This site on CbpM, a chaperone modulatory protein from Acetobacteraceae, poses a mixed chemical problem. A binder must cover a long strip of leucines and valines while accommodating acidic side chains in one region and a cluster of arginines in another.

Target sequence: MITIDLLCARFTPLAPEDVRRWVADGLLRPEEGEVFGEIDVERVRLIIDLRDTLDLGEDALPVVLGLLDQVYALRRQLRALTRED

Starting minibinder: MIREAVLLFIILLLLKMMREERGKIFYEIVEPGHHPEDINVDSVSPEEQREDDLWAIDRVRREALAFHRRLVEASQ

The two are predicted to dock like this:
């Protein structure tokens, strides 16, 4: 778990304003007090790669991350079905 | 444009991943011992949810970057 300041330092240069915007848009779901878990750190890494390495627009981020969330939901359903307990 | 092709690839990859999971779910429901109303997603532990989320993120990131690299190399 890391704070927004440590997160931005890890991905320098990363503006806290960008991170807060992504939280407000639902792309990241930190715990209270702007504390980011391992999953949110990896979502930030993905977002930066999409924006900076792959040169995608900010408008693409909700599409990609929204579909990714649907994959999460399906995998949870499958685990529930294949579990005996 | 390379960026449009990469975005399309990512979308198609995610749709393919969803179709793969839905296919597995369909197979499990069709078996006599499983019914749709028996699906209890709350039985999946936080650790299992984390594992699935990280797996999906990692797969999308790796494949998208690899596809982009191949397109860039092909465009030289």
């Amino acid at each position: 778990m890391i704070t927004i300041d440590l997160l931005c330092a890890r991905f320098t240069p990363l503006a806290p304003e960008d991170v807060r915007r992504w939280v407000a848009d639902g792309l990241l779901r930190p715990e209270e007090g702007e504390v980011f878990g391992e999953i949110d750190v990896e979502r930030v890494r993905l977002i930066i790669d999409l924006r900076d390495t792959l040169d995608l627009g900010e408008d693409a981020l909700p599409v990609v991350l929204g579909l990714l969330d649907q994959v999460y939901a399906l995998r949870r359903q499958l685990r529930a079905l294949t579990r005996e307990d | 444009m390379i960026r449009e092709a990469v975005l399309l690839f990512i979308i198609l990859l995610l749709l393919k991943m969803m179709r793969e999971e839905r296919g597995k779910i369909f197979y499990e429901i069709v078996e006599p011992g499983h019914h749709p109303e028996d699906i209890n997603v709350d039985s999946v532990s936080p650790e299992e949810q984390r594992e699935d989320d990280l797996w999906a993120i990692d797969r999308v990131r790796r494949e998208a970057l690899a596809f982009h690299r191949r397109l860039v190399e092909a465009s030289q």

The binder's first helix follows the target's nonpolar strip from L54 to L81. A loop passes the far end of that strip, and the second helix runs back past target R79, Y72 and E42. All structures and binding effects here are computed, not measured. Each mutant is compared with its parent, the best design so far, and edited positions always belong to the binder.

## Mutant 1

What R to N at position 3 and E to R at position 48 do, basically, is leave predicted binding as it was. In the first helix, N3 keeps the hydrogen bond to the backbone of target D55 but loses the salt bridge. In the second, R48 replaces bridges to target R79 and R83 with a like charge near R79. These exposed ion pairs appear dispensable.

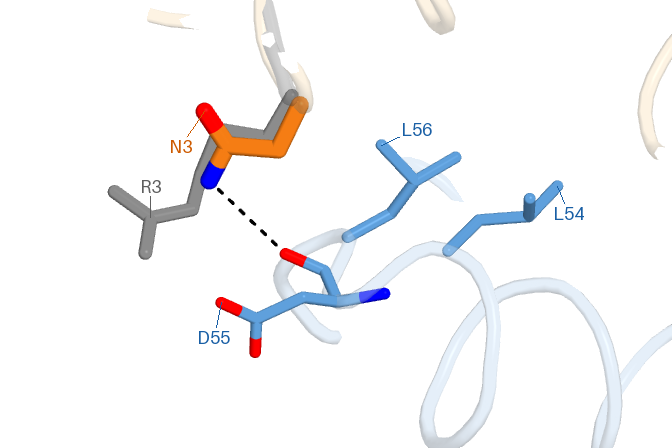
R to N at position 3 near target L54, D55 and L56, with the old side chain gray, the new one orange and target residues blue. Each close-up shows one of several predicted models, with close polar atoms joined by dashes; a bond that most other predictions lack is treated as absent in the text.

## Mutant 2

Relative to the parent, R to K at position 22 is predicted to bind about the same. Both side chains lie against target L74 from the first helix, a contact that either hydrocarbon stem can presumably supply.

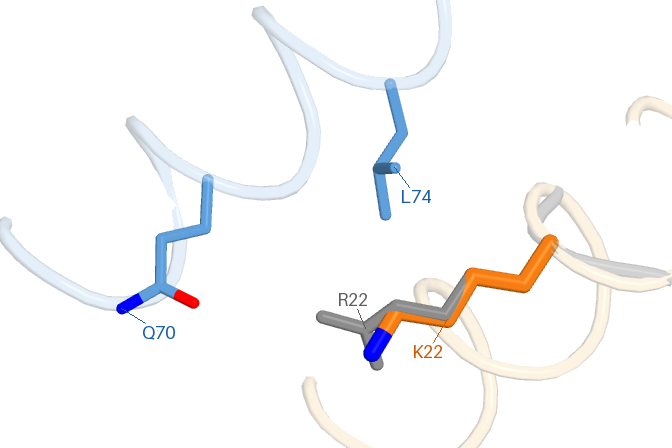
R to K at position 22, with target Q70 and L74.

## Mutant 3

The binder is changed by L to Y at position 15, with no net effect predicted. The leucine only grazes target L67 and the tyrosine makes no lasting contact, so little seems to be at stake here.

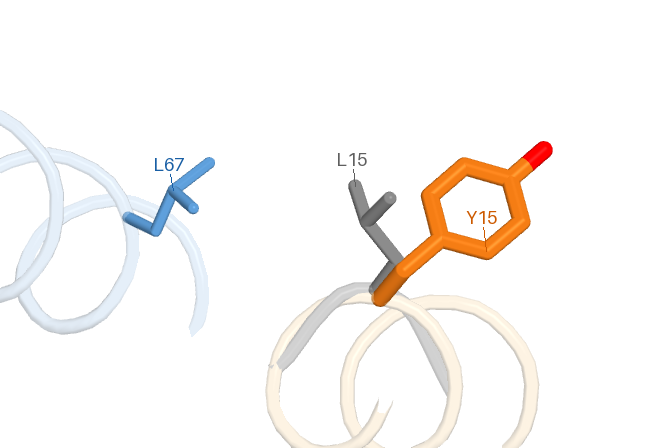
L to Y at position 15, with target L67.

## Mutant 4

The binder bearing K to V at position 24 and L to Y at position 54 is predicted to engage the target less tightly than the parent does. V24 preserves the contact with target L78. On the second helix, leucine 54 rests against target E38, I39 and E42, whereas tyrosine retains only E42. That lost packing is a plausible cause, though neither edit is tested alone.

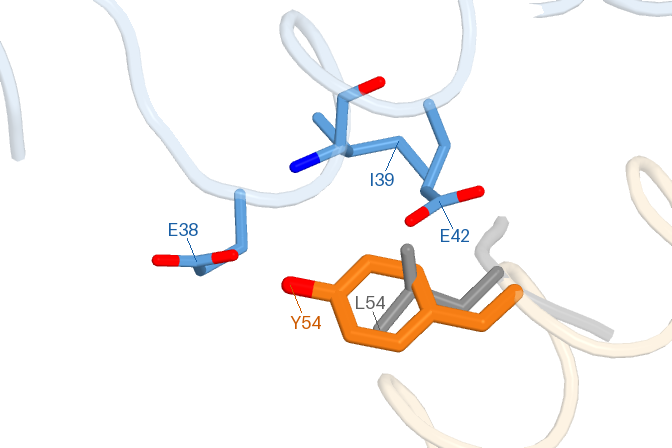
L to Y at position 54, with target E38, I39 and E42.

## Mutant 5

Predicted binding after I to F at position 57 and V to I at position 60 is worse than the parent's. F57 keeps target E42 but trades Y72 for L46, which binder R61 stops touching. Position 60 skims target L68 either way. The added bulk may fit poorly, but the two edits cannot be separated.

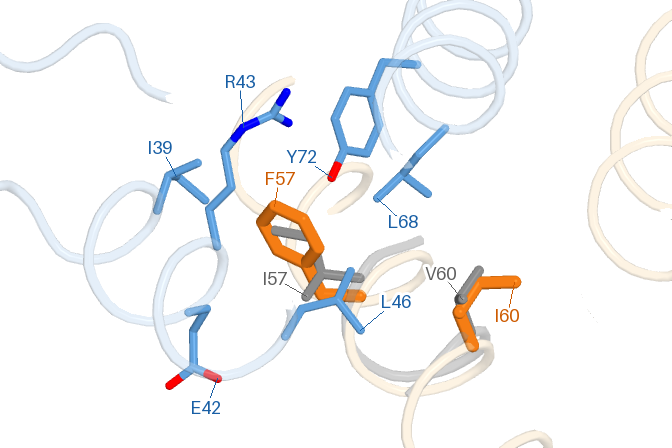
I to F at position 57 and V to I at position 60, with target E42, L46, L68 and Y72.

## Mutant 6

What A to L at position 56 and D to R at position 58 do, basically, is boost predicted binding. Alanine reaches only target Y72, while leucine also reaches L68 and V71. The aspartate has no stable partner, while arginine forms a salt bridge with target E42. Fuller nonpolar packing and complementary charge could each help. Both edits pass into the new parent.

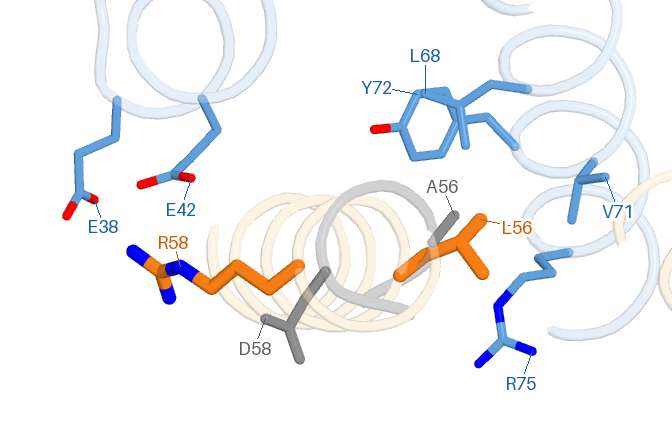
A to L at position 56 and D to R at position 58, with target E42, L68, V71 and Y72.

## Mutant 7

Relative to the parent, M to I at position 18 probably binds about the same. The shorter side chain loses target L67 but still meets Q70, V71 and L74, which seems sufficient. Methionine stays.

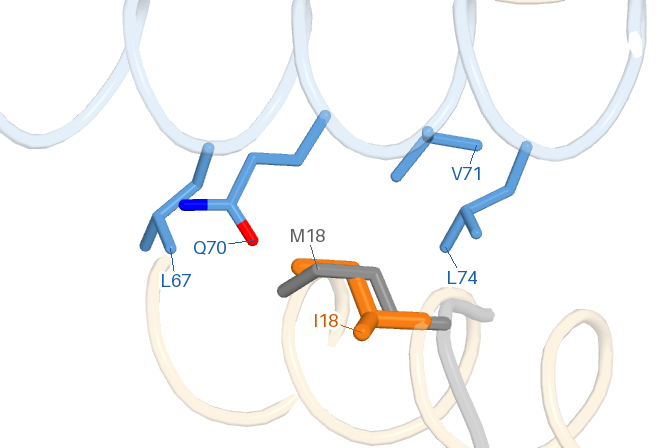
M to I at position 18, with target L67, Q70, V71 and L74.

## Mutant 8

The binder is changed by R to F at position 58 and A to V at position 64, and the prediction is impaired binding. F58 still lies against target E42 but cannot pair with its charge. Position 64 remains at the fringe of target L54. The missing salt bridge is a likely explanation, although the valine may contribute.

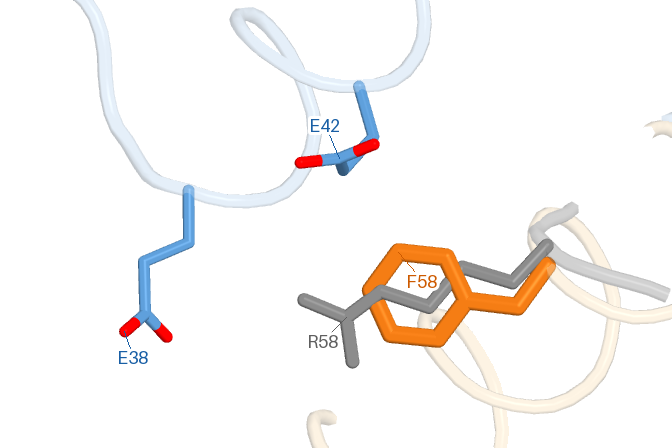
R to F at position 58, with target E38 and E42.

## Mutant 9

The binder bearing D to H at position 53 is predicted to engage the target more tightly than the parent does. Aspartate has a salt bridge with target R76 and a backbone hydrogen bond with Y72. Histidine gives up both, keeps packing against Y72 and adds target I39, while binder V41 gains target R76 and Q77. A largely neutral ring may suit these nonpolar neighbours better than a carboxylate. H53 is carried forward.

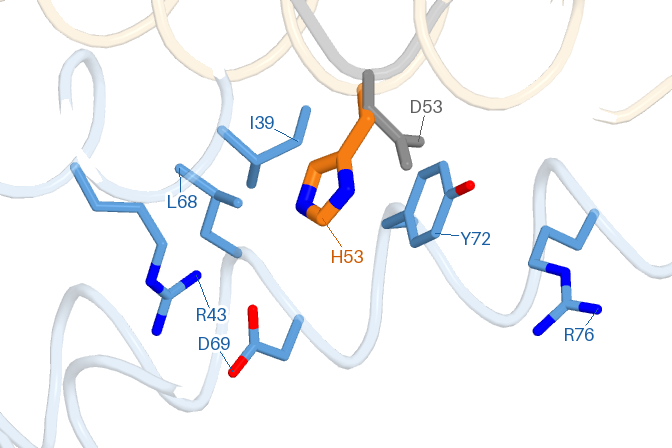
D to H at position 53, with target I39, Y72 and R76.

## Mutant 10

Predicted binding after V to I at position 44 is on par with the parent's. This loop residue adds target R76 to its contacts with R79 and A80, but the extra reach brings no evident benefit.

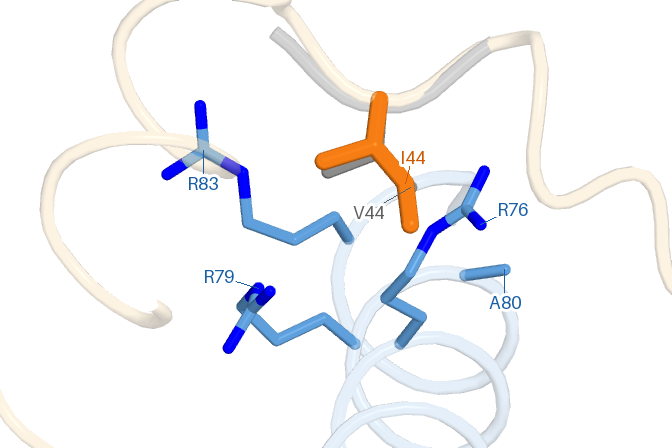
V to I at position 44, with target R76, R79 and A80.

## Mutant 11

What I to A at position 11 does, basically, is leave predicted binding unchanged. Isoleucine covers target V63 and L67, while alanine only brushes L67. The contacts do not explain why this loss is tolerated, though the rest of the long first helix may compensate.

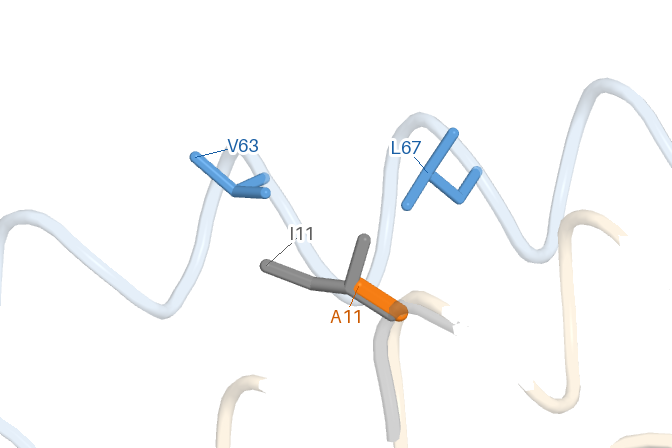
I to A at position 11, with target V63 and L67.

## Mutant 12

Relative to the parent, M to H at position 18 probably binds about as well. Histidine keeps target Q70 and L74 but loses L67 and V71. Since isoleucine is also tolerated, this position does not seem to need methionine's full reach.

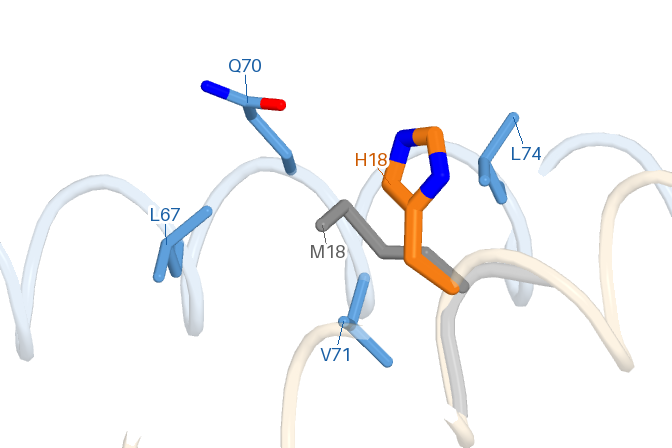
M to H at position 18, with target L67, Q70, V71 and L74.

## Mutant 13

The binder is changed by I to V at position 39, and no net effect is expected. The smaller loop residue keeps target L81 and also meets A80, so either branched side chain appears to serve.

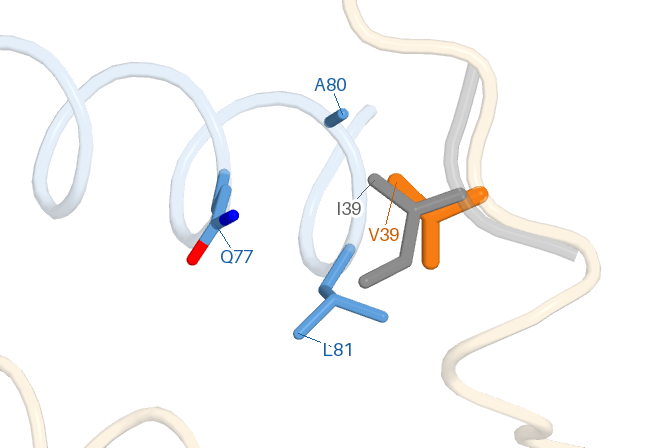
I to V at position 39, with target A80 and L81.

## Mutant 14

The binder bearing L to I at position 65 is modelled as engaging the target about as tightly as the parent does. Isoleucine retains target D49 but loses T53 and L54, suggesting that packing near this end of the second helix is forgiving.

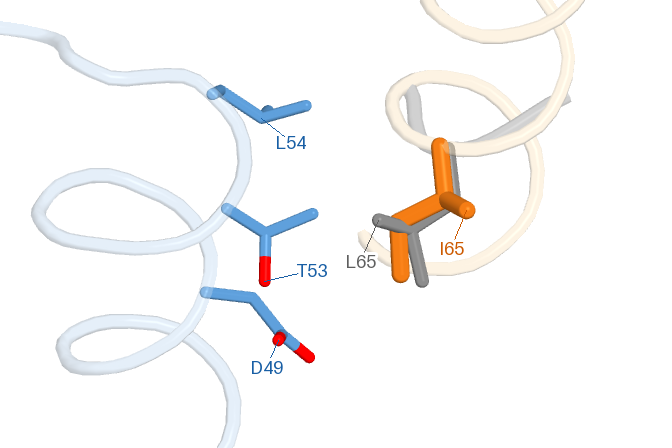
L to I at position 65, with target D49, T53 and L54.

## Mutant 15

Predicted binding after E to W at position 21 is worse than the parent's. Tryptophan keeps target L74 and R75 and spreads onto V71 and L78, but the salt bridge to R75 disappears. The broader packing apparently fails to make up for the lost charge pairing, or the ring is too bulky here.

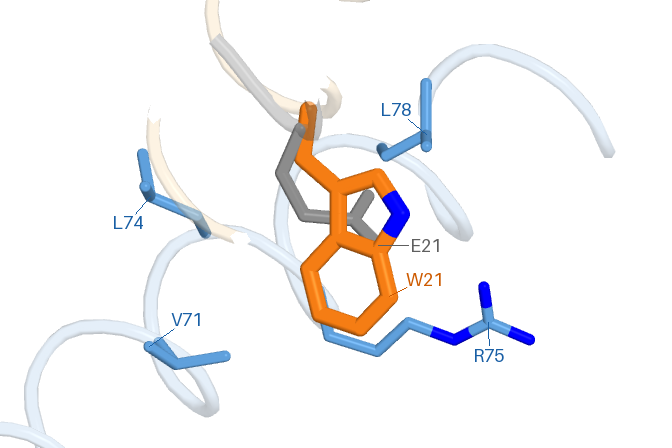
E to W at position 21, with target V71, L74, R75 and L78.

## Mutant 16

What E to Q at position 28 does, basically, is leave predicted binding where it was. Both residues rest against target L81 and T82. This glutamate has no salt bridge to lose, which may be why its charge matters little.

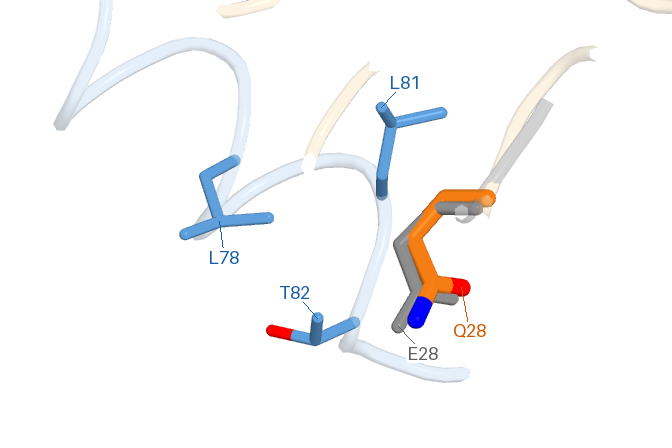
E to Q at position 28, with target L81 and T82.

## Mutant 17

Relative to the parent, I to Y at position 25 with L to N at position 54 is predicted to bind far worse. Y25 keeps target L78 and L81 but loses L74, and nearby binder E28 loses target L81 and T82. N54, like the earlier tyrosine, keeps target E42 but loses E38 and I39. Packing thus suffers on both helices, and the share due to each edit is unknown.

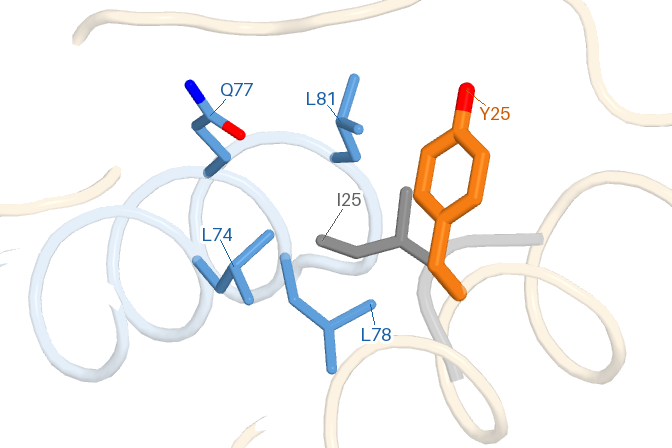
I to Y at position 25, with target L74, L78 and L81.

## Mutant 18

The binder is changed by V to D at position 41, with no net effect on predicted binding. Valine lies against target R76 and Q77, whereas aspartate only grazes A80 and forms no bridge to the arginine. This loop contact seems to contribute little.

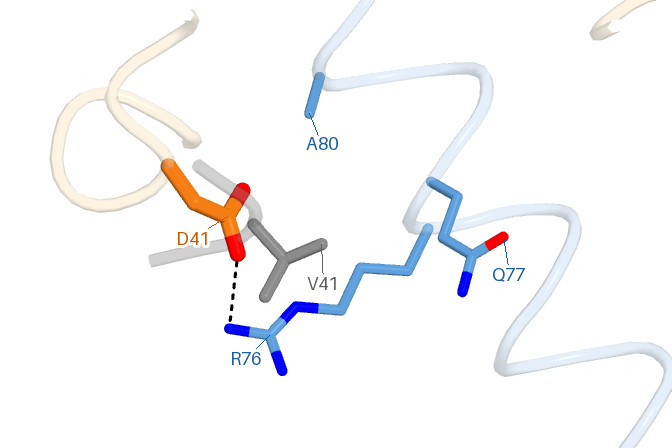
V to D at position 41, with target R76, Q77 and A80.

## Mutant 19

The binder bearing H to D at position 53 and L to A at position 56 is predicted to engage the target less tightly than the parent does. Both edits restore starting residues. D53 regains the bridge to target R76 and still touches I39 and Y72, so reaching I39 cannot alone explain histidine's advantage. A56 loses target L68 and V71. The result fits the earlier gains without isolating the leucine's part.

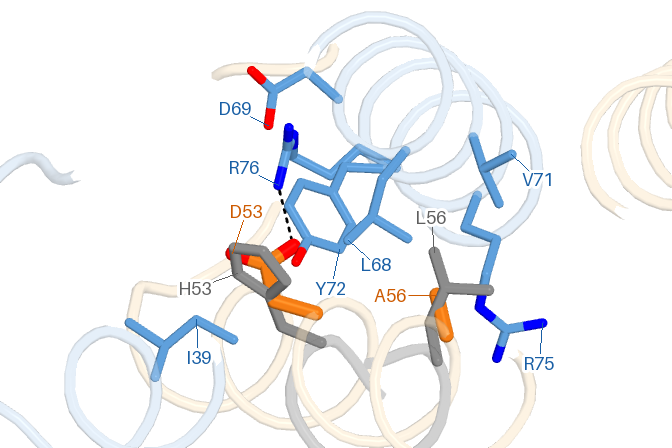
H to D at position 53 and L to A at position 56, with target I39, L68, V71, Y72 and R76.

## The overall best

Mutant 9 is the best design, with a confidently modelled interface and far better predicted binding than the start. It carries D to H at position 53, A to L at position 56 and D to R at position 58, all on the second helix.

Final sequence: MIREAVLLFIILLLLKMMREERGKIFYEIVEPGHHPEDINVDSVSPEEQREDHLWLIRRVRREALAFHRRLVEASQ

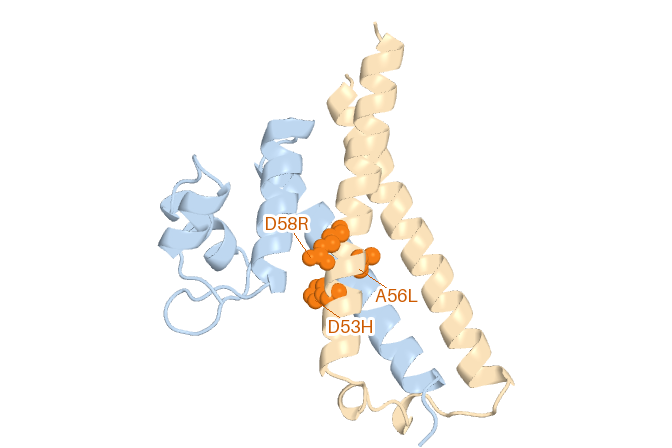
The final complex, with the target pale blue, the binder pale orange and side chains that differ from the start as orange spheres.

## What this target wants

The predictions favor a closely packed second helix. Binder H53 meets target I39 and Y72, L56 covers target L68, V71 and Y72, and R58 pairs with target E38 and E42. Of these, only histidine's benefit is shown by a single edit. Paired edits also support keeping aliphatic residues at binder positions 54 and 57, facing the target helix that carries E42.

On the first helix, they favor retaining binder E21 opposite target R75 and, less certainly, I25 against target L74, L78 and L81. Binder L7, I10 and L14 also cover the nonpolar strip but are untested. Positions 3, 11, 15, 18, 22, 28, 39, 41, 44, 48 and 65 tolerate the substitutions tried, without predicted gain.

The predictions argue against aspartate at position 53 and tryptophan at 21. Aromatic residues at 25, 54, 57 or 58 and asparagine at 54 also warrant caution, though each is tried only alongside another edit. Overall, they favor close-fitting nonpolar side chains, with complementary charges facing target E42 and R75.